Client: The target is the bacterial UPF0235 protein CR990_00020.

Target sequence: MTGAANADWLEENAEGLVLRIYVQPRASRNAVAGVHDSRLKLRLAAPPVDGAANKMCLKYLAKLLKRPKSDLEIISGASSRNKRIFCRVPDAAARRAAVNGLLDLAGQGRAEHFSGP

Starting binder: HNHNMSKKEQIKFLIQMIILDIDGIIEGFKELKEIIKSPDFSLKKFKKRAKSVVDDIKDLIELIIELINV

Backbone model:
Amino acid sequence: MTGAANADWLEENAEGLVLRIYVQPRASRNAVAGVHDSRLKLRLAAPPVDGAANKMCLKYLAKLLKRPKSDLEIISGASSRNKRIFCRVPDAAARRAAVNGLLDLAGQGRAEHFSGP
Amino acid sequence: HNHNMSKKEQIKFLIQMIILDIDGIIEGFKELKEIIKSPDFSLKKFKKRAKSVVDDIKDLIELIIELINV
């Protein structure tokens, strides 16, 4: 069984990916920090103001997905730590690669989830 | 919300944003190189991706100006 079959925080469609993100600002560095409340947890080196945290979130996710920033947008939760973000990846092969890359990053966080509280 | 950011915090934030823009621009040029190599080369696809790289460079310049003016 592949570990990529179904993640609570990731929806795939023909246009791209919808990600459910939990943002933790004021971190010393950007990092994927596992899963929090069925959301991919991101630590962000950004002040806790919506504009700054949102810009950092989109830039960091674009790096992780290897997609241009213009392909990402916050579709809900702009003023919340709980965000839904769309990433445009219409090419199916590129989309599968992006999904696998994110699942690998979350698996390191999932290893912590699996090993402890 | 915390509305009182120190100059040091502003600088750290801007540097991180700049680094991410640089990483994104590098990835953009790698993708442009792959478009040129493709047997199904499309000038339209190349120009579209190149325009987004130019937009990233413009954003980078704005961030550097903002950093200088902190």

All structures and binding effects here are computed predictions, not measurements.

In the first step, do His1Phe, Met17Ser and Asp56Gln make the binder less effective?

Consultant: Yes, far less, and no reliable complex is predicted. The binder's Met17 lies against target Lys55, Met56 and Lys59, while its His1 and Asp56 only graze the target. Shrinking Met17 to a polar serine is the likeliest cause, though the swaps aren't separated.

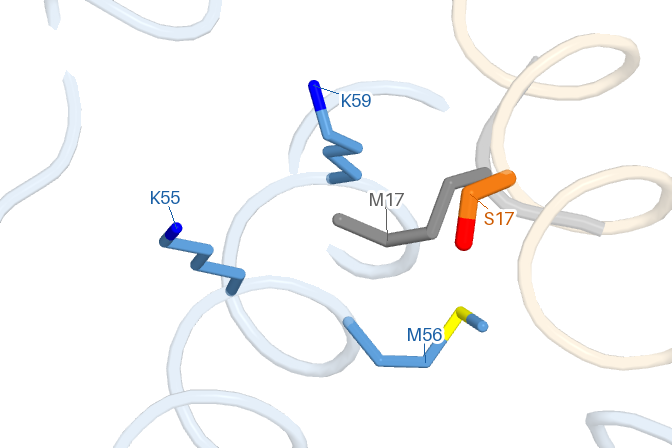
Met17Ser overlaid on the earlier pose near target Lys55, Met56 and Lys59, with the old side chain gray, the new one orange and target residues blue. Each close-up shows one of several predicted models, with close polar atoms joined by dashes; the discussion ignores those that don't recur across predictions.

Client: Assume Gly24Leu and Glu27Asn are introduced. Is binding predicted to drop?

Consultant: No, it's predicted to rise, and this becomes the current lead. Gly24, in the binder's first helix, has no steady contact, whereas leucine reaches target Lys59, Ala62 and Lys63. Binder position 27 only shifts from brushing target Lys66 to brushing Lys63. The added packing plausibly helps, but neither swap is tested alone.

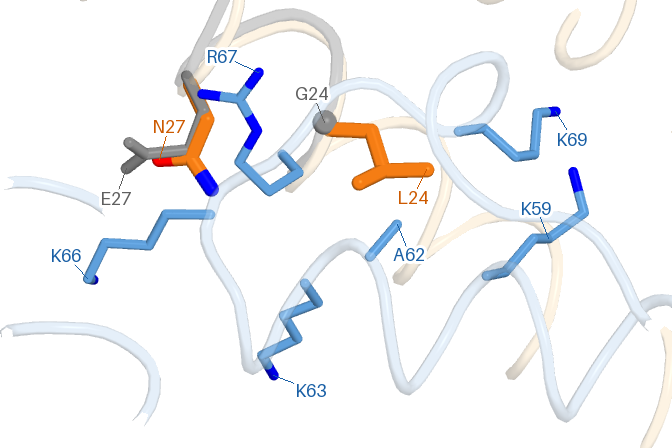
Gly24Leu and Glu27Asn beside target Lys59, Ala62, Lys63 and Lys66.

Client: Does binding rise after Asp59Leu?

Consultant: No, it falls sharply in the prediction, leaving no trustworthy pose. Asp59, in the binder's second helix, forms salt bridges with target Lys59 and Lys69. Leucine has no charge to offer them.

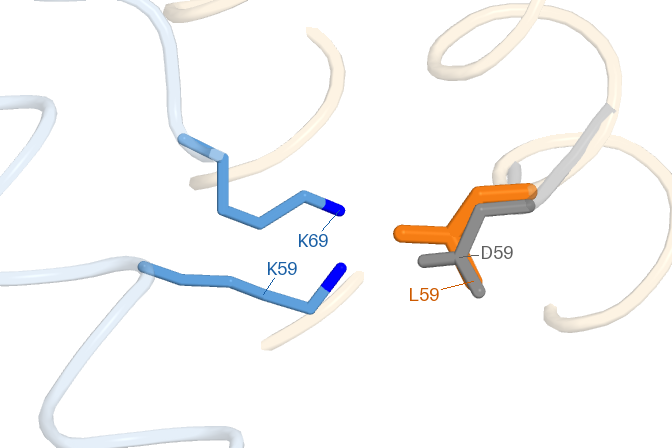
Asp59Leu overlaid on the earlier pose near target Lys59 and Lys69.

Client: How does Phe13Leu compare with the current lead in affinity?

Consultant: It's predicted to fall far short. The binder's Phe13 spans target Ala46, Pro47, Ala52 and Met56. Leucine keeps only the first two, suggesting this hydrophobic patch needs the ring's reach.

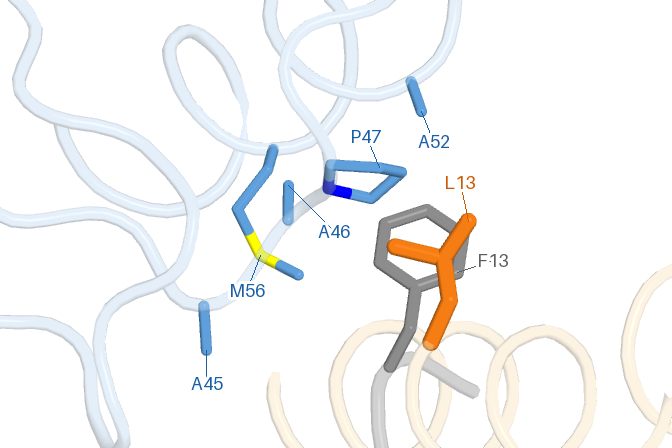
Phe13Leu against target Ala46, Pro47, Ala52 and Met56.

Client: What consequence does Arg49Lys have?

Consultant: Modelled binding becomes much weaker. Arg49, in the binder's second helix, rests on target Pro68, which lysine hardly reaches. A new contact between binder Leu24 and target Lys69 doesn't compensate. The charge is unchanged, so arginine's broad, flat end may be what matters.

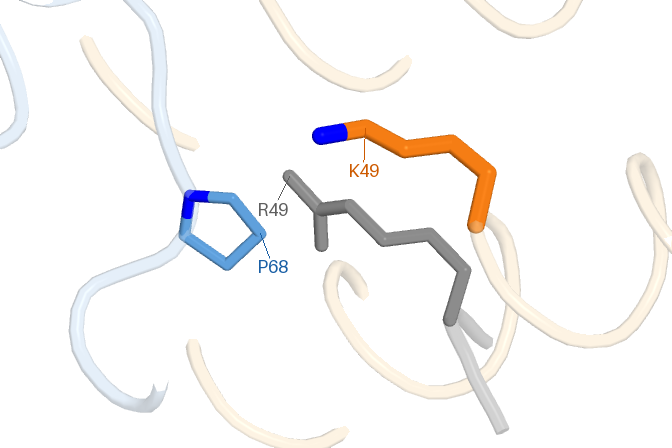
Arg49Lys beside target Pro68.

Client: Do Met17Lys, Leu20Asp and Arg49Leu make the binder less effective?

Consultant: Yes, the predicted loss is large, with no dependable pose. The binder's Leu20 nestles against target Lys59, Tyr60 and Lys63, next to its Met17. Putting charges at both packing positions probably hurts, and the contact with target Pro68 is at risk too.

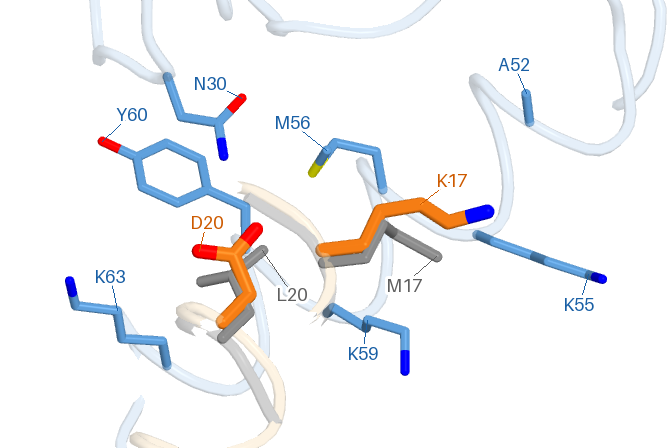
Leu20Asp and Met17Lys overlaid on the earlier pose near target Lys55, Met56, Lys59, Tyr60 and Lys63.

Client: Assume Met17Tyr and Arg49Met go in. Is binding predicted to drop?

Consultant: Yes, it is. Tyrosine keeps Met17's contacts and hydrogen-bonds to the backbone of target Ala52, while Met49 still meets target Pro68. Binder Lys48 even gains a salt bridge with target Asp71. But binder Phe13 trades target Ala52 and Met56 for Ala45, perhaps crowded by the new ring.

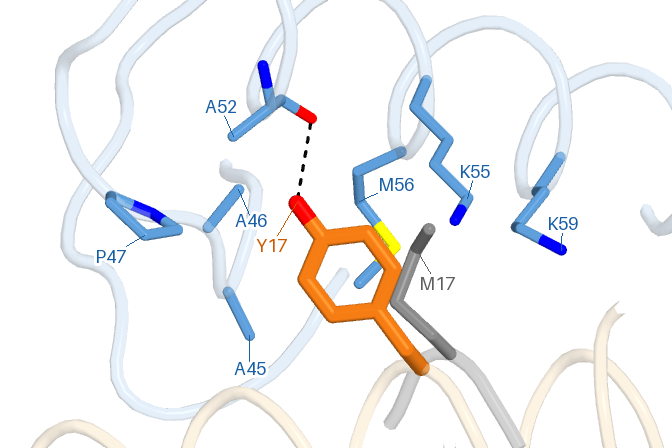
Met17Tyr near target Ala52, Lys55, Met56 and Lys59.

Client: Does binding rise after Gln16Val?

Consultant: Yes, it rises in the model, and Val16 joins the current lead. In the binder's first helix, glutamine lies against target Ala45, whereas valine engages Met56. A compact nonpolar group likely suits that methionine, which binder Phe13 and Met17 also touch.

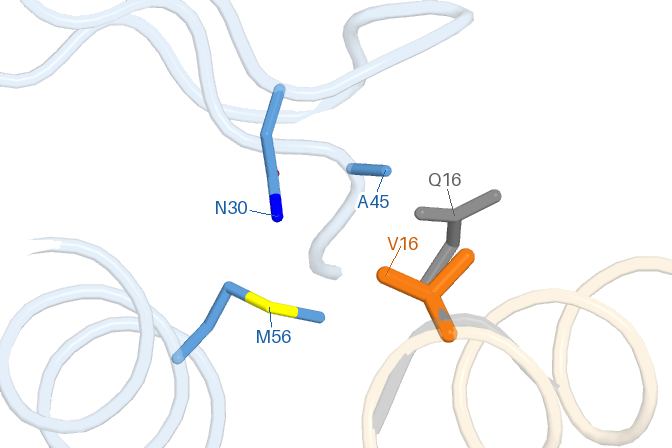
Gln16Val near target Ala45 and Met56.

Client: How does Leu24Met with Asp59Glu compare with the current lead?

Consultant: Its computed affinity is far lower. Glutamate keeps the salt bridge to target Lys59, but methionine leaves target Ala62 and Lys63 for Lys59, and binder Leu20 loses target Tyr60. Either longer side chain could be disturbing the fit.

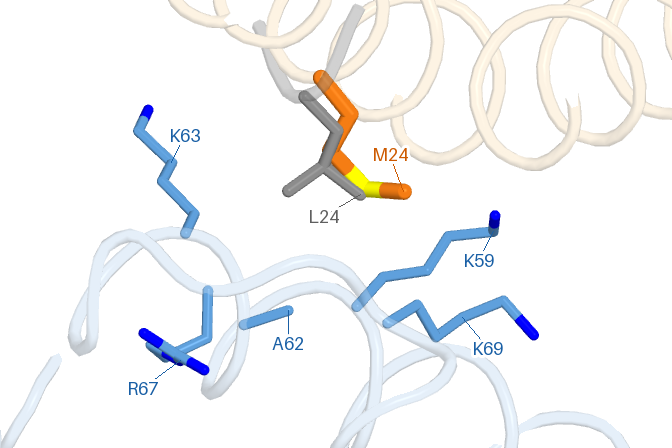
Leu24Met near target Lys59, Ala62 and Lys63.

Client: What do Phe13Leu and Met17Phe do together?

Consultant: Predicted binding weakens. Leu13 again gives up target Ala52 and Met56. Phe17 keeps methionine's contacts and adds that alanine, while binder Leu24 gains target Lys59 and binder Met5 loses target Pro47. Moving the ring one turn along the helix apparently doesn't replace Phe13.

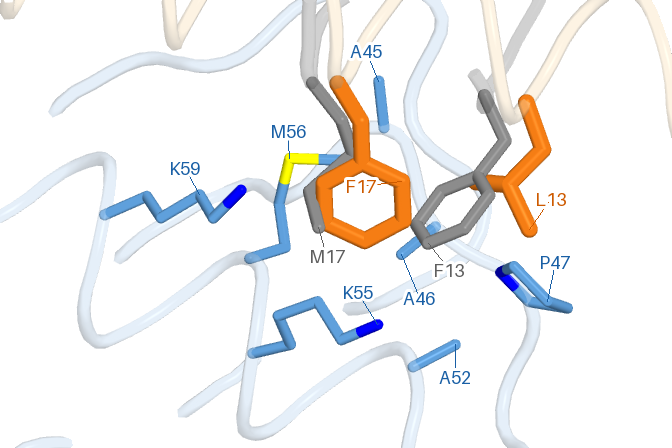
Phe13Leu and Met17Phe against target Ala46, Pro47, Ala52, Lys55, Met56 and Lys59.

Client: Do Lys48Tyr, Arg49Tyr and Ser52Ala make the binder less effective?

Consultant: No, it's predicted to be more effective, and all three enter the current lead. Binder Lys48 sits near the like-charged target Arg88. Tyrosine removes that pairing, hydrogen-bonds to target Ser70 and Asp71, and leans on the latter. Tyr49 keeps the contact with target Pro68, and rings commonly stack well on proline. The binder's new Ala52 also settles on that proline, which serine only skims. The credit can't be divided among them.

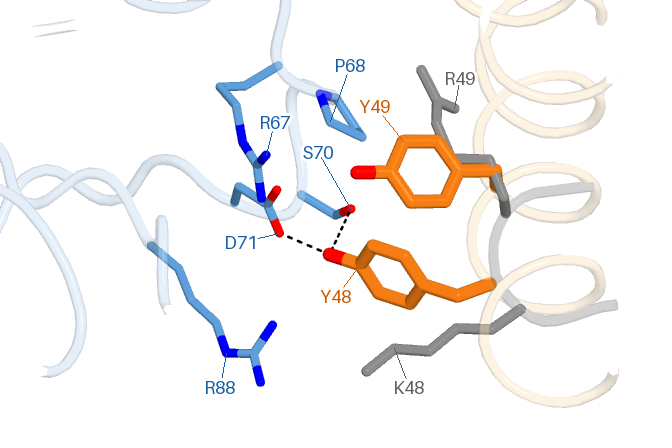
Lys48Tyr and Arg49Tyr near target Pro68, Ser70, Asp71 and Arg88.

Client: Assume Phe13Leu, Asp21Tyr and Ala52Arg are introduced in the binder. Is binding predicted to drop?

Consultant: Yes, steeply, and no credible pose emerges. Besides losing the Phe13 ring, the binder gives up Asp21's salt bridge to target Lys59 and puts a bulky arginine where alanine meets target Pro68. Any of these could contribute.

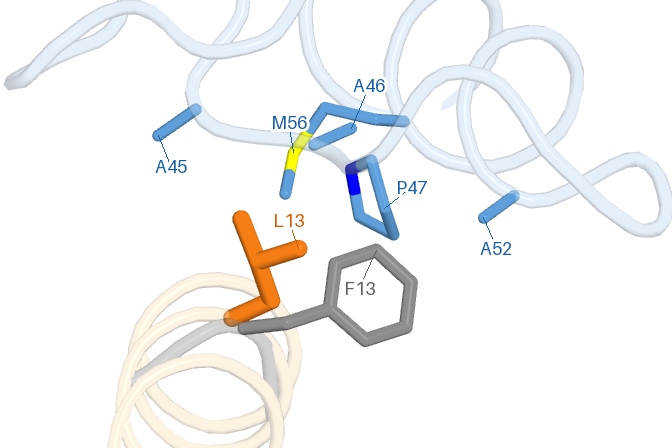
Phe13Leu overlaid on the earlier pose near target Ala46, Pro47, Ala52 and Met56.

Client: Does binding rise after Asp21Asn and Asp59Lys?

Consultant: No, it's predicted to fall heavily, without a convincing complex. These aspartates, one on each binder helix, both pair with target Lys59. Neutralizing one and reversing the other presumably turns attraction into repulsion.

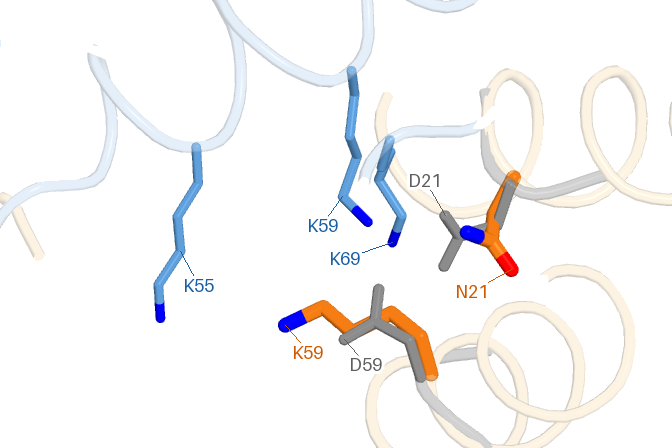
Asp59Lys and Asp21Asn overlaid on the earlier pose near target Lys55, Lys59 and Lys69.

Client: How does Leu20Phe compare with the current lead?

Consultant: It falls well short in predicted affinity. Phenylalanine touches the same target Lys59, Tyr60 and Lys63, so the contacts don't explain the loss. The ring may simply fit less well.

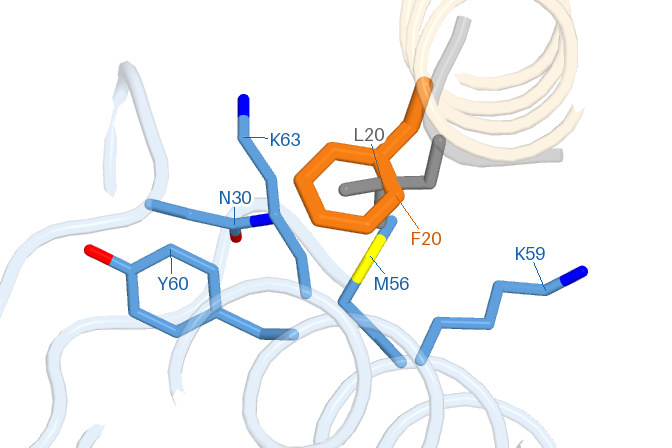
Leu20Phe against target Lys59, Tyr60 and Lys63.

Client: What consequence do Glu9Leu and Leu24Arg have?

Consultant: Binding is expected to become much weaker. Binder Glu9 loses its salt bridge to target Arg26. Arg24 abandons target Ala62 and Lys63 for Lys69, bringing positive charge close to Lys59. The binder's Asp23 also loses its salt bridge to target Lys63, and its Met5 leaves target Pro47.

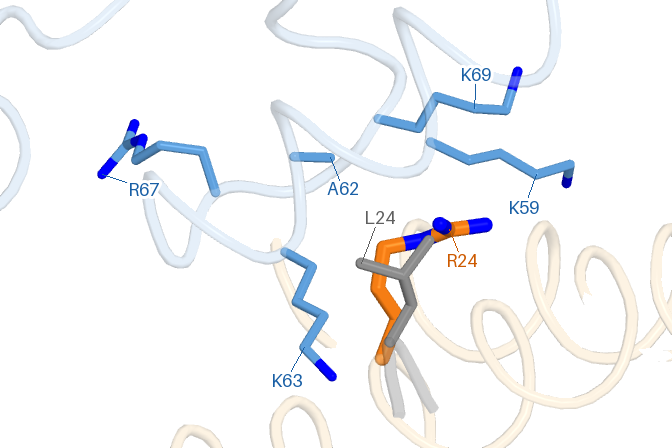
Leu24Arg among target Lys59, Ala62, Lys63 and Lys69.

Client: Does Glu9Gln make the binder less effective?

Consultant: No, it's about equally effective in the prediction, and the current lead keeps Glu9. Glutamine makes no steady contact, so the bridge to target Arg26 seems dispensable. That points toward Leu24Arg in the previous step, though leucine at binder position 9 isn't tested alone.

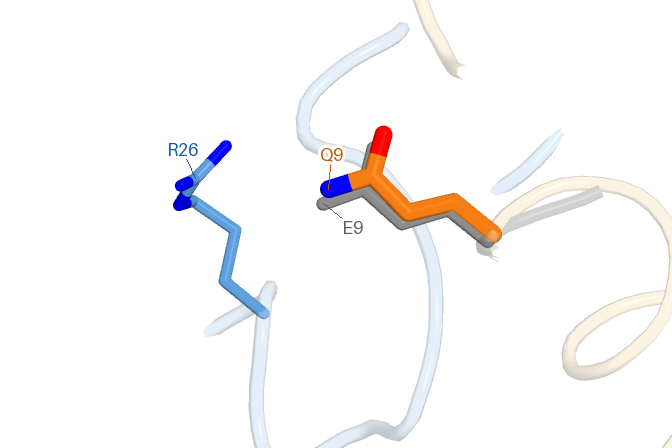
Glu9Gln near target Arg26.

Client: Assume Phe13Ala and Leu24Phe go in. Is binding predicted to drop?

Consultant: Yes, greatly. Alanine retains only target Ala46, vacating most of the hydrophobic patch. Phe24 keeps target Ala62 and Lys63 and adds Lys69. However, binder Leu20 loses target Tyr60, binder Asp23 stops packing against target Lys63, and binder Tyr48 loses its hydrogen bond to target Ser70. The earlier Phe13Leu result makes the missing ring a strong suspect.

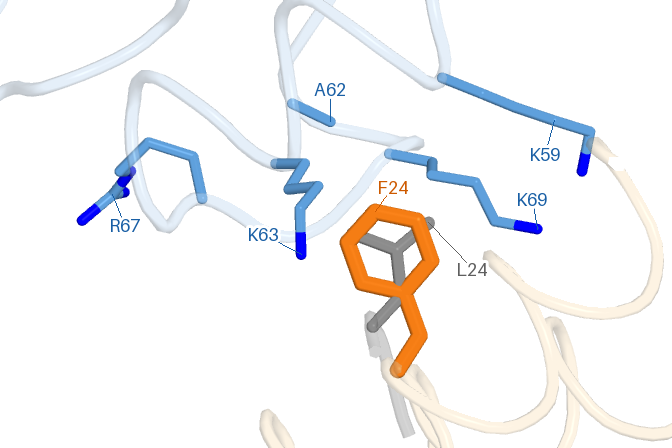
Leu24Phe near target Ala62, Lys63 and Lys69.

Client: Does binding rise after Asp59Gln?

Consultant: No, modelled binding falls. Glutamine makes only a glancing contact with target Lys59, where aspartate forms a salt bridge. Polarity apparently can't stand in for charge here.

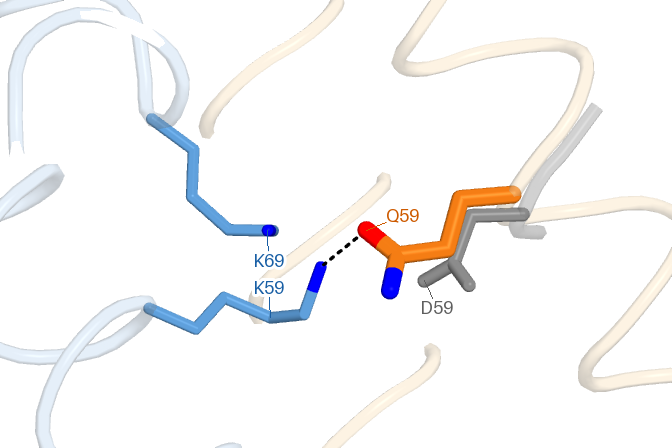
Asp59Gln near target Lys59 and Lys69.

Client: How does the variant with Met17Tyr, Leu24Gln and Tyr49Leu compare with the current lead?

Consultant: It's predicted to be far weaker, with no reliable pose. The swaps alter the binder's packing at target Met56, Ala62 and Pro68 all at once, so none can be singled out.

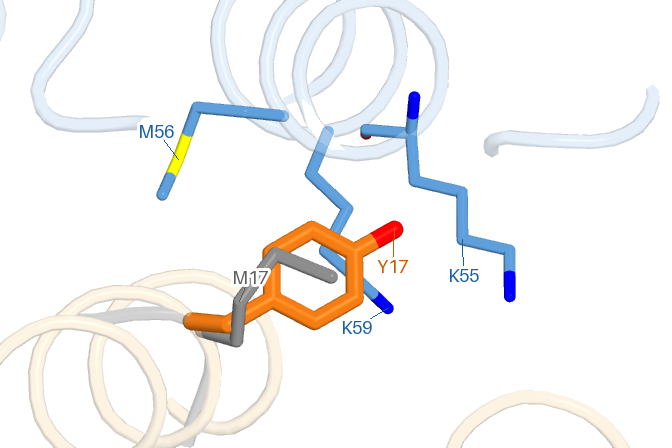
Met17Tyr overlaid on the earlier pose near target Lys55, Met56 and Lys59.

Client: Which design is best overall?

Consultant: The one carrying Gln16Val, Gly24Leu, Glu27Asn, Lys48Tyr, Arg49Tyr and Ser52Ala. It's predicted to bind far better than the start, with a confidently modelled interface.

Final binder: HNHNMSKKEQIKFLIVMIILDIDLIINGFKELKEIIKSPDFSLKKFKYYAKAVVDDIKDLIELIIELINV

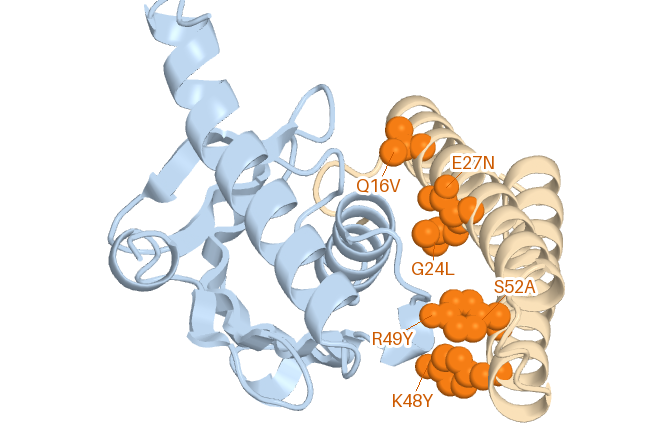
The final complex, with the target pale blue, the binder pale orange and side chains changed from the start as orange spheres.

Client: What does this target want from a binder?

Consultant: The predictions favor a nonpolar stripe along the binder's first helix. Phe13 spans the target's Ala46, Pro47, Ala52 and Met56, with binder Val16 and Met17 also covering that methionine. The binder's Leu20 and Leu24 lie against the target's Tyr60, Ala62 and the hydrocarbon stems of its lysines.

They also favor acids around that stripe: binder Asp21 and Asp59 at target Lys59, and binder Asp23 at target Lys63. The charge on binder Glu9 looks optional. On the second helix, the favored combination is binder Tyr48 hydrogen-bonding to target Ser70 and Asp71, with the binder's broad Tyr49 and small Ala52 against target Pro68.

They argue against shrinking the binder's Phe13, enlarging its Leu20 to a ring or neutralizing its Asp59. Positive charge near target Lys59 and polar residues within the stripe also look unfavorable, though that evidence comes only from combined swaps.